The target is Group 1 truncated hemoglobin from Gammaproteobacteria.

Target sequence: MKPFLTSVVLIFALTGCATTPNSLYDQLGGKDNIAQAVDYFIDGIAFDPQIYPYFAETNIERFRDKMVEQLCFEAGGPCEYSGDSMEQVHAGMNVNEADFNRLVDLLVDAMTKAGISHRAQNQLLAKLAPMRKDIIYK

Starting nanobody sequence: QVQLVESGGGLVQPGGSLRLSCVDSRSSISSYNQNWYRQAPGKERELVAALLPNGPTYYADSVKGRFTISRDNAKNTVYLQMRDLKPEDTAVYYCNLNELRGSEREPWGQGTQVTVSS

Predicted structure:
């Protein structure tokens, strides 16, 4: 019985393409698609008489930019959030639970319009959920 | 630059009515949110009424059922009809038009004084 000596060449052919799980940031479609979703969210606010009053005097360009930064950061994207704390931003706004729920509905509708899957939407909302206490009745 | 001119204020007795007007020099106002604010002495300015594109309205709880916002696009004019006026409605009233997305905020006009007193 003689052993075969042809073993070395076949070992190097095993590097198949491994698929890396997409990050939440990638599932959202990256920063540009996050910005698109924020634009849809701002549109939803502009036509919602229940929510519009909270934003009537807001610097919308700054709000847009800070929201894109925040969503990118929370999704694990290549962003840093540089805005005020949620408590500071919402001080004196007196957002009630119904209006907060409506804001969430507008954000969900915006993400759906941006083509973001329900799974990715739910993962992002779970990361934002702790901020509820910093927004309600501030 | 755009200029907003408020008018129609004055002195009225409690329970009286006034109609405020806001004329905008722009060629069309229908794509803007039309807002009425008021500021009483020593208080922050507050939004009292808004008319959104496509018709939805907002009213502050303190004026709901008494105030009506409307617009005349042909005259580039926004109105605030005020009924059943109360002493707490005494303020300078300002109009403001904005596009929520992207446009610079318009400067505030001089406003129009409303005084409700016997």
């Amino acid at each position: 019985m003689k052993p075969f000596l042809t073993s070395v060449v076949l070992i190097f052919a095993l590097t198949g393409c491994a698929t890396t799980p997409n990050s939440l940031y990638d599932q959202l479609g990256g920063k540009d698609n996050i910005a698109q979703a924020v634009d849809y969210f701002i549109d939803g606010i502009a036509f919602d008489p229940q929510i519009y009053p909270y934003f009537a005097e807001t610097n919308i360009e700054r709000f847009r930019d800070k929201m894109v930064e925040q969503l990118c950061f929370e999704a694990g994207g290549p962003c840093e959030y540089s805005g005020d704390s949620m408590e500071q931003v919402h001080a004196g706004m007196n957002v009630n639970e119904a209006d907060f729920n409506r804001l969430v509905d507008l954000l969900v509708d915006a993400m759906t319009k941006a083509g973001i899957s329900h799974r990715a939407q739910n993962q992002l909302l779970a990361k934002l959920a702790p901020m509820r206490k910093d927004i309600i009745y501030k | 630059q755009v200029q907003l001119v408020e008018s129609g204020g004055g002195l009225v007795q409690p329970g009286g009515s006034l109609r405020l007007s806001c004329v905008d020099s722009r060629s069309s106002i229908s794509s803007y949110n039309q807002n009425w604010y008021r500021q009483a002495p020593g208080k922050e300015r507050e939004l009292v009424a808004a008319l959104l594109p496509n018709g939805p309205t907002y009213y502050a709880d303190s004026v709901k059922g008494r105030f009506t916002i409307s617009r005349d696009n042909a005259k580039n004019t926004v109105y605030l009809q005020m009924r059943d006026l109360k002493p707490e409605d005494t303020a300078v009233y300002y109009c403001n038009l904005n596009e929520l997305r992207g446009s610079e905020r318009e400067p505030w006009g001089q406003g129009t004084q409303v005084t409700v007193s016997s």

Every structure and binding effect described here is computed rather than measured.

Q: Binder N98, in CDR3, hydrogen-bonds to target Y52 and the backbone of target A56. What does N98->V do?

A: It gives a far better predicted binder, which becomes the parent. Valine loses both bonds and only grazes target Y52, while binder N33 gains a hydrogen bond to target A46's backbone and binder L52 packs against that alanine. A small nonpolar side chain may let the neighboring loops settle more favorably.

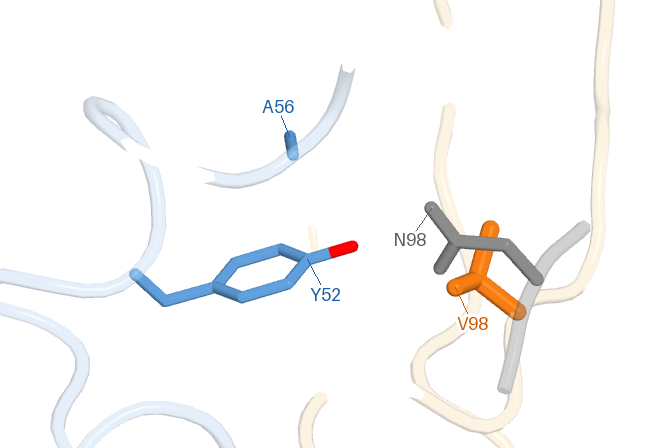
N98->V beside target Y52 and A56, with the old side chain gray, the new one orange and target residues blue. In every panel, a dashed line is a polar contact in that particular model; a bond that most other predictions lack is treated as absent in the text.

Q: Binder Y58, in CDR2, rests on target P53. How does Y58->L fare?

A: The design is a poorer predicted binder, so tyrosine stays. Leucine touches both target P49 and P53, but an aromatic face probably suits these proline rings better.

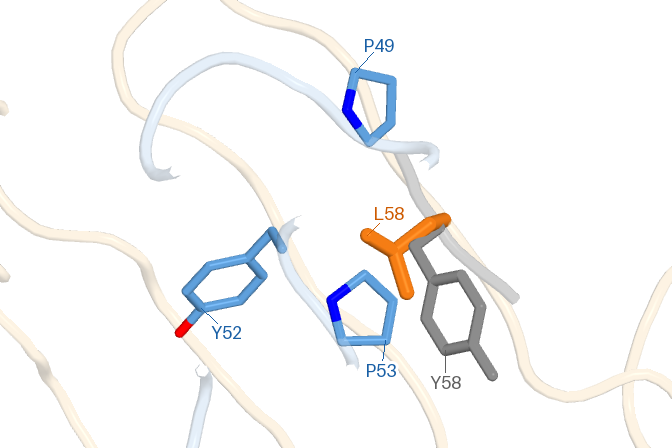
Y58->L with target P49, Y52 and P53.

Q: Binder T57 grazes target P49, and binder L100 packs against target I42, I45, A46, Y52 and I60. Binder R105 touches target E57 and hydrogen-bonds to the backbone of target A56 and T58. What about T57->W + L100->M + R105->F?

A: This is a far poorer predicted binder and is dropped. It cannot be placed reliably on the target. Phenylalanine cannot replace arginine's hydrogen bonds, though any of the changes could be responsible.

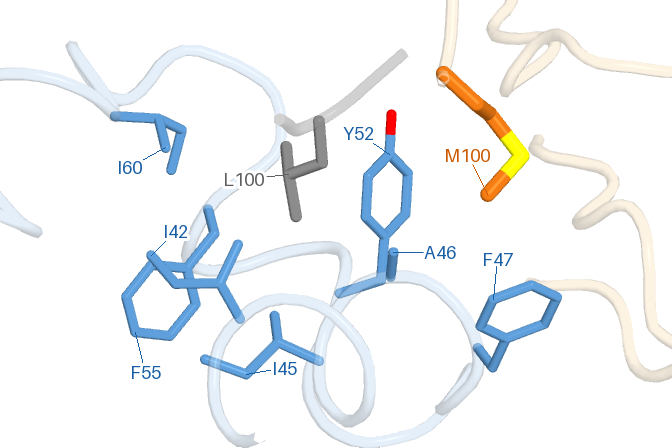
L100->M laid onto the parent's pose, amid target I42, I45, A46, Y52 and I60.

Q: Binder P56, in CDR2, lies against target P49. What follows from P56->L?

A: A better predicted binder results and takes over as parent. Leucine keeps that contact, and binder N54 gains a hydrogen bond to target F47's backbone. Removing the rigid proline may let the loop adjust.

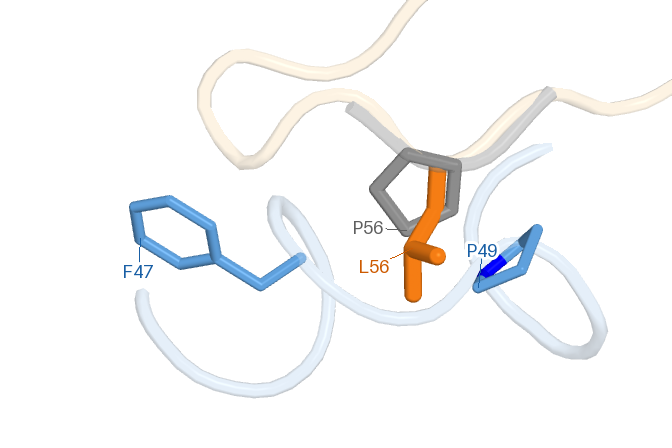
P56->L near target F47 and P49.

Q: What happens with Y58->W, where the binder's tyrosine meets target P53?

A: Predicted binding is about the same, and the parent stays. Tryptophan spans target P49 and P53, and binder N33 adds packing against target A46. Either aromatic side chain seems adequate here.

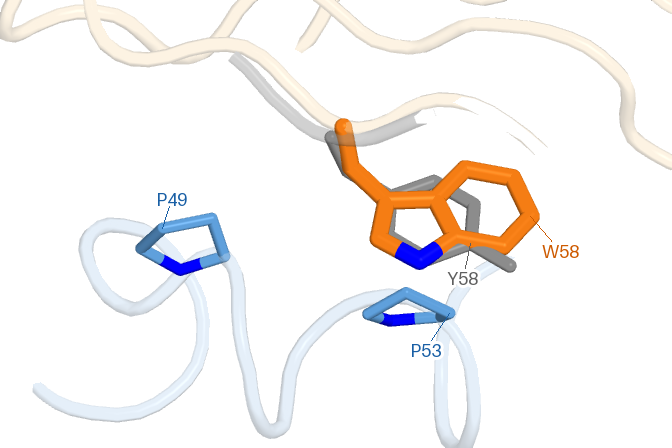
Y58->W beside target P49 and P53.

Q: Binder N33 bonds to target A46's backbone and touches target Y52. Binder L52 covers target A46 through P49 and Y52, while binder V98 brushes target Y52 and A56. How does N33->D + L52->I + V98->H compare?

A: It is a far poorer predicted binder, with no dependable placement, and is discarded. New charge, branching and bulk all arrive around target Y52 and may disrupt the fit, but their effects cannot be separated.

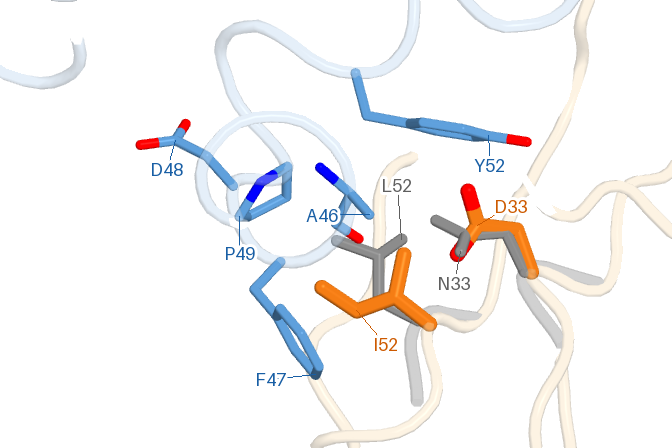
N33->D + L52->I laid onto the parent's pose, with target A46 through P49 and Y52.

Q: Binder Q34 has no lasting target contact, binder P53 rests on target F47, and binder V98 skims target Y52 and A56. What does Q34->N + P53->M + V98->N bring?

A: The parent stays, as this is a poorer predicted binder. Methionine still meets target F47, and binder N98 touches target Y52 and regains its bond to target A56's backbone. However, binder L52, L100 and R101 lose packing against target A46, I45 and D43, respectively. Undoing the earlier valine gain is a plausible cause.

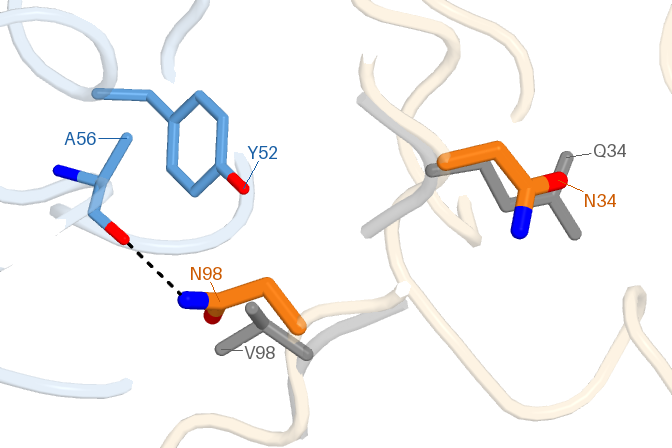
Q34->N + V98->N with target Y52 and A56.

Q: Binder L56 sits against target P49. What is the effect of L56->Y?

A: Tyrosine makes a far poorer predicted binder, so leucine remains. The contact with target P49 survives, but binder R101 loses its salt bridge to target D39. The larger ring may shift the binder, although the contacts do not clearly explain so large a drop.

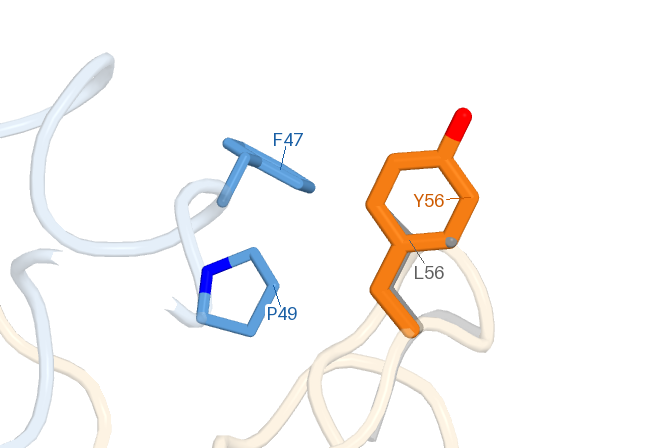
L56->Y near target F47 and P49.

Q: Binder Y58 touches target P53, binder E99 has no steady target partner, and binder L100 sits among target I42, I45, A46, Y52 and I60. How does Y58->W + E99->N + L100->M fare?

A: It is a better predicted binder, and all three changes carry forward. Tryptophan adds target P49, methionine keeps leucine's partners, and asparagine makes no steady contact. Binder Y37 gains a hydrogen bond to target A56's backbone, and binder N33 and V98 pack against target A46 and Y52, respectively. Binder R101 loses its salt bridge to target D39, so that bridge appears dispensable. Tryptophan alone was neutral, which points to the other changes or the combination.

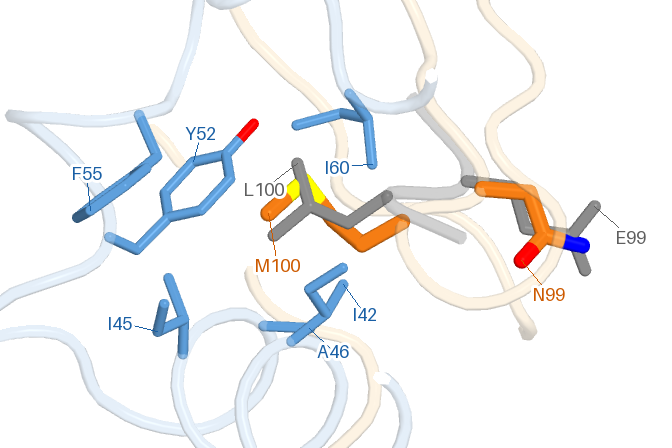
E99->N + L100->M with target I42, I45, A46, Y52, F55 and I60.

Q: Binder T57 only just reaches target P49. What does T57->S do?

A: Predicted binding hardly moves, and threonine is kept. Serine makes the same glancing contact, suggesting that threonine's methyl group contributes little.

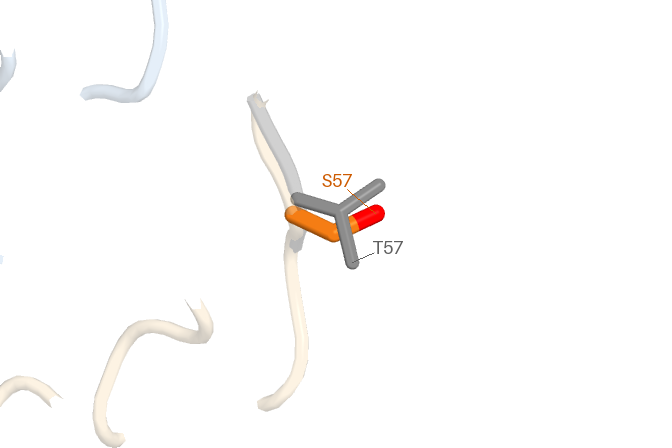
T57->S, with no target residue near enough to draw.

Q: Binder Q34, in CDR1, makes no regular contact with the target. What about Q34->N alone?

A: The design is a comparable predicted binder, and the parent stays. Asparagine also lacks a steady target partner, probably why the shortening matters little.

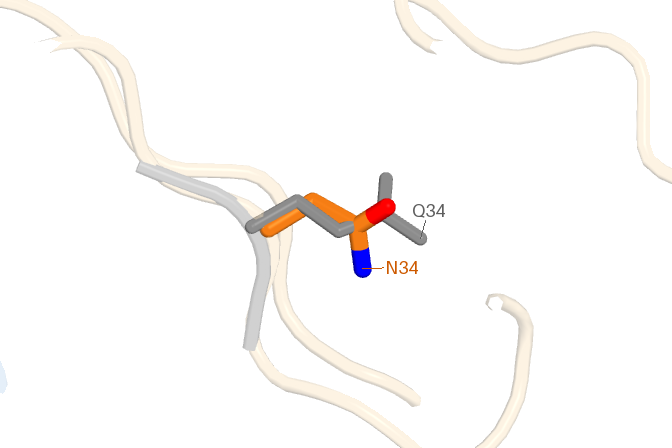
Q34->N, with no target residue within drawing range.

Q: Binder P53 meets target F47, binder V98 meets target Y52, and binder R105 holds the target's A56 to T58 loop. What comes of P53->D + V98->I + R105->Y?

A: The result is a far poorer predicted binder, which is set aside. Its position on the target is uncertain. A charge beside target F47, crowding at target Y52 or loss of arginine's backbone bonds could each contribute.

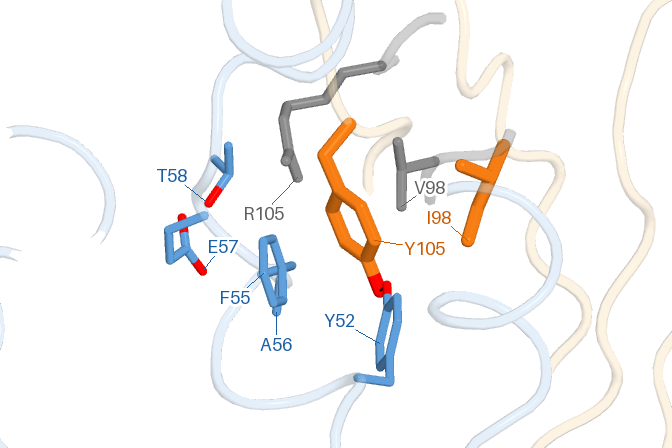
V98->I + R105->Y with target Y52 and F55 through T58.

Q: Binder S28 and G102 lack steady target contacts, while binder M100 touches target I42, I45, A46, Y52 and I60. How does S28->I + M100->L + G102->R compare?

A: As a predicted binder it roughly matches the parent, which is retained. Leucine loses target I42 and I45, and binder R105 stops packing against target E57. The hydrophobic patch seems to accept leucine or methionine, unless the accompanying changes mask a difference.

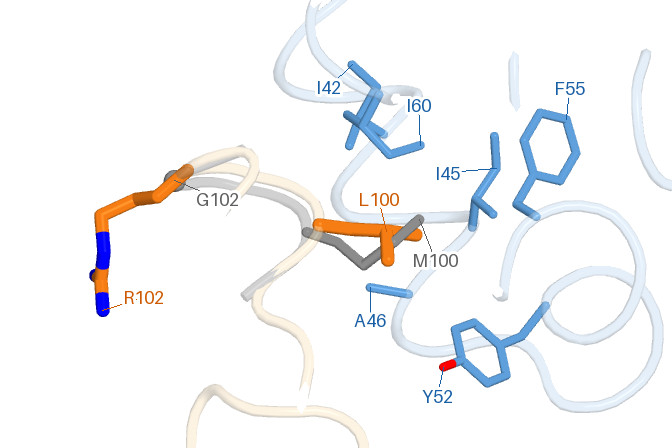
M100->L + G102->R with target I42, I45, A46, Y52, F55 and I60.

Q: Binder N33 bonds to target A46's backbone and packs against target A46 and Y52. Binder P53 touches target F47, and binder S103 touches target I60 and E61. What happens with N33->K + P53->I + S103->G?

A: This design is a far poorer predicted binder and is not kept. No trustworthy complex emerges. Long, charged lysine may fit badly in asparagine's place, but that change is not tested alone.

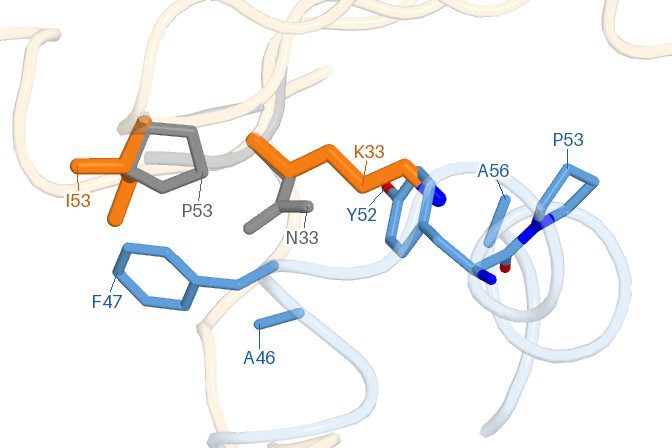
N33->K + P53->I laid onto the parent's pose, near target A46, F47 and Y52.

Q: Binder L52, in CDR2, nestles against target A46, F47, D48, P49 and Y52. What does L52->R do?

A: Arginine yields a far poorer predicted binder, so leucine stays. No reliable bound arrangement is found. Despite the nearby acidic target D48, this largely nonpolar site probably cannot accommodate a long, charged side chain.

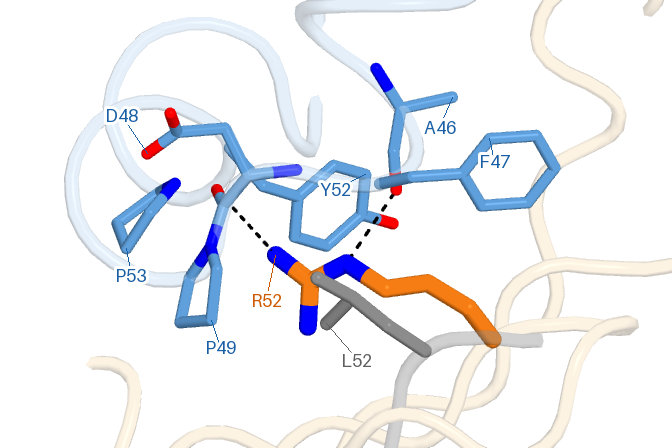
L52->R among target A46 through P49, Y52 and P53.

Q: Binder N35, in CDR1, both touches and hydrogen-bonds to target Y52. How does N35->L fare?

A: It is a far poorer predicted binder, with uncertain placement, and is dropped. Leucine is similar in size but its side chain cannot hydrogen-bond, suggesting that target Y52 needs a polar partner here.

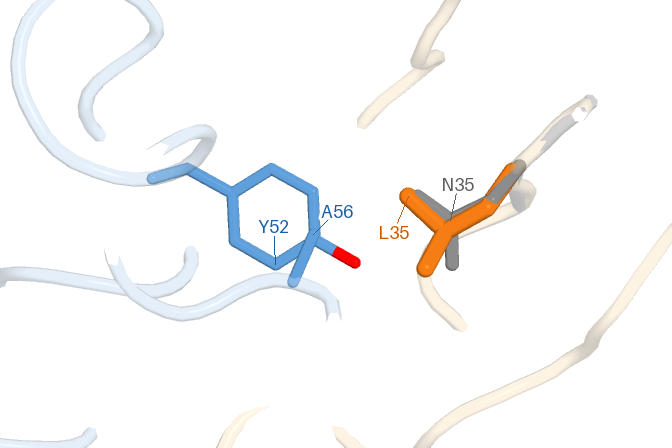
N35->L laid onto the parent's pose, beside target Y52 and A56.

Q: Binder P53 contacts target F47, binder S103 contacts target I60 and E61, and binder R105 grips target A56 through T58. What follows from P53->M + S103->I + R105->Y?

A: A poorer predicted binder results, leaving the parent in place. Methionine keeps target F47, isoleucine keeps only target E61, and tyrosine has no steady contact. Binder N33, V98 and R101 lose packing against target A46, Y52 and D39, respectively. Losing arginine's backbone bonds may loosen CDR3, though the other changes could share the blame.

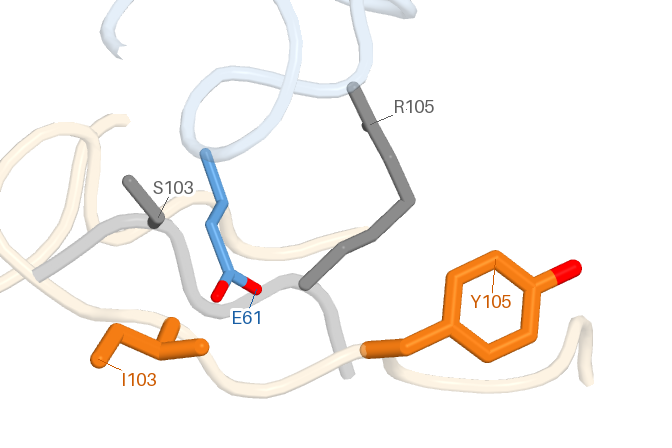
S103->I + R105->Y near target E61, with the parent laid onto the new pose.

Q: Binder L52 lies against target A46 through P49 and Y52, binder L56 against target P49, and binder R101 against target D39. What about L52->R + L56->F + R101->F?

A: The combination is a far poorer predicted binder and is discarded. It has no convincing placement. L52->R alone had a similar effect and could account for this, so little can be inferred about the phenylalanines.

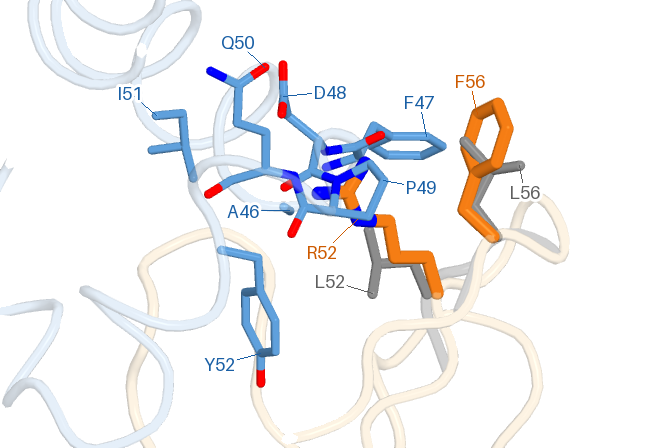
L52->R + L56->F laid onto the parent's pose, with target A46 through Y52.

The best design carries P56->L + Y58->W + N98->V + E99->N + L100->M. It is a far better predicted binder than the starting nanobody, and its interface is modelled with confidence.

Final sequence: QVQLVESGGGLVQPGGSLRLSCVDSRSSISSYNQNWYRQAPGKERELVAALLPNGLTWYADSVKGRFTISRDNAKNTVYLQMRDLKPEDTAVYYCNLVNMRGSEREPWGQGTQVTVSS

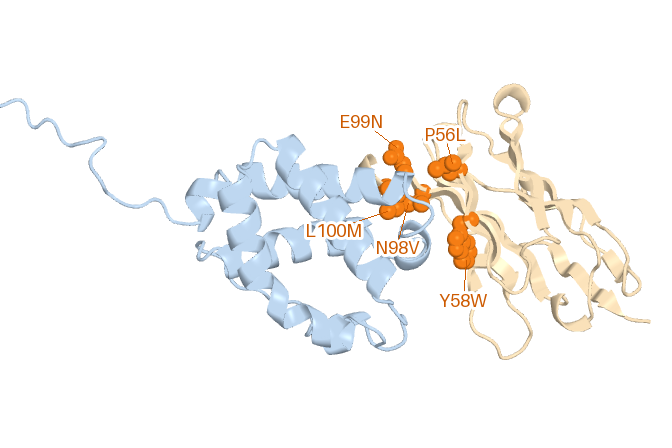
The whole final complex, with the target pale blue, the binder pale orange and side chains that differ from the start as orange spheres.

The predictions favor a binder that surrounds target Y52 with both polar and nonpolar side chains. Binder N35 hydrogen-bonds to that tyrosine and binder N33 to target A46's backbone, while binder L52 and V98 supply aliphatic packing. Against target P49 and P53, they favor leucine at binder position 56 and an aromatic ring at 58. Methionine or leucine at binder position 100 suits the hydrophobic patch around target A46 and I60. Binder P53 on target F47 and binder R105 on the target's A56 to T58 backbone look worth keeping, though neither is changed alone.

The predictions disfavor arginine at binder position 52, leucine at 35 or 58, tyrosine at 56 and asparagine at 98. They appear to reward the fit of the whole interface, even at the cost of a hydrogen bond or the salt bridge to target D39.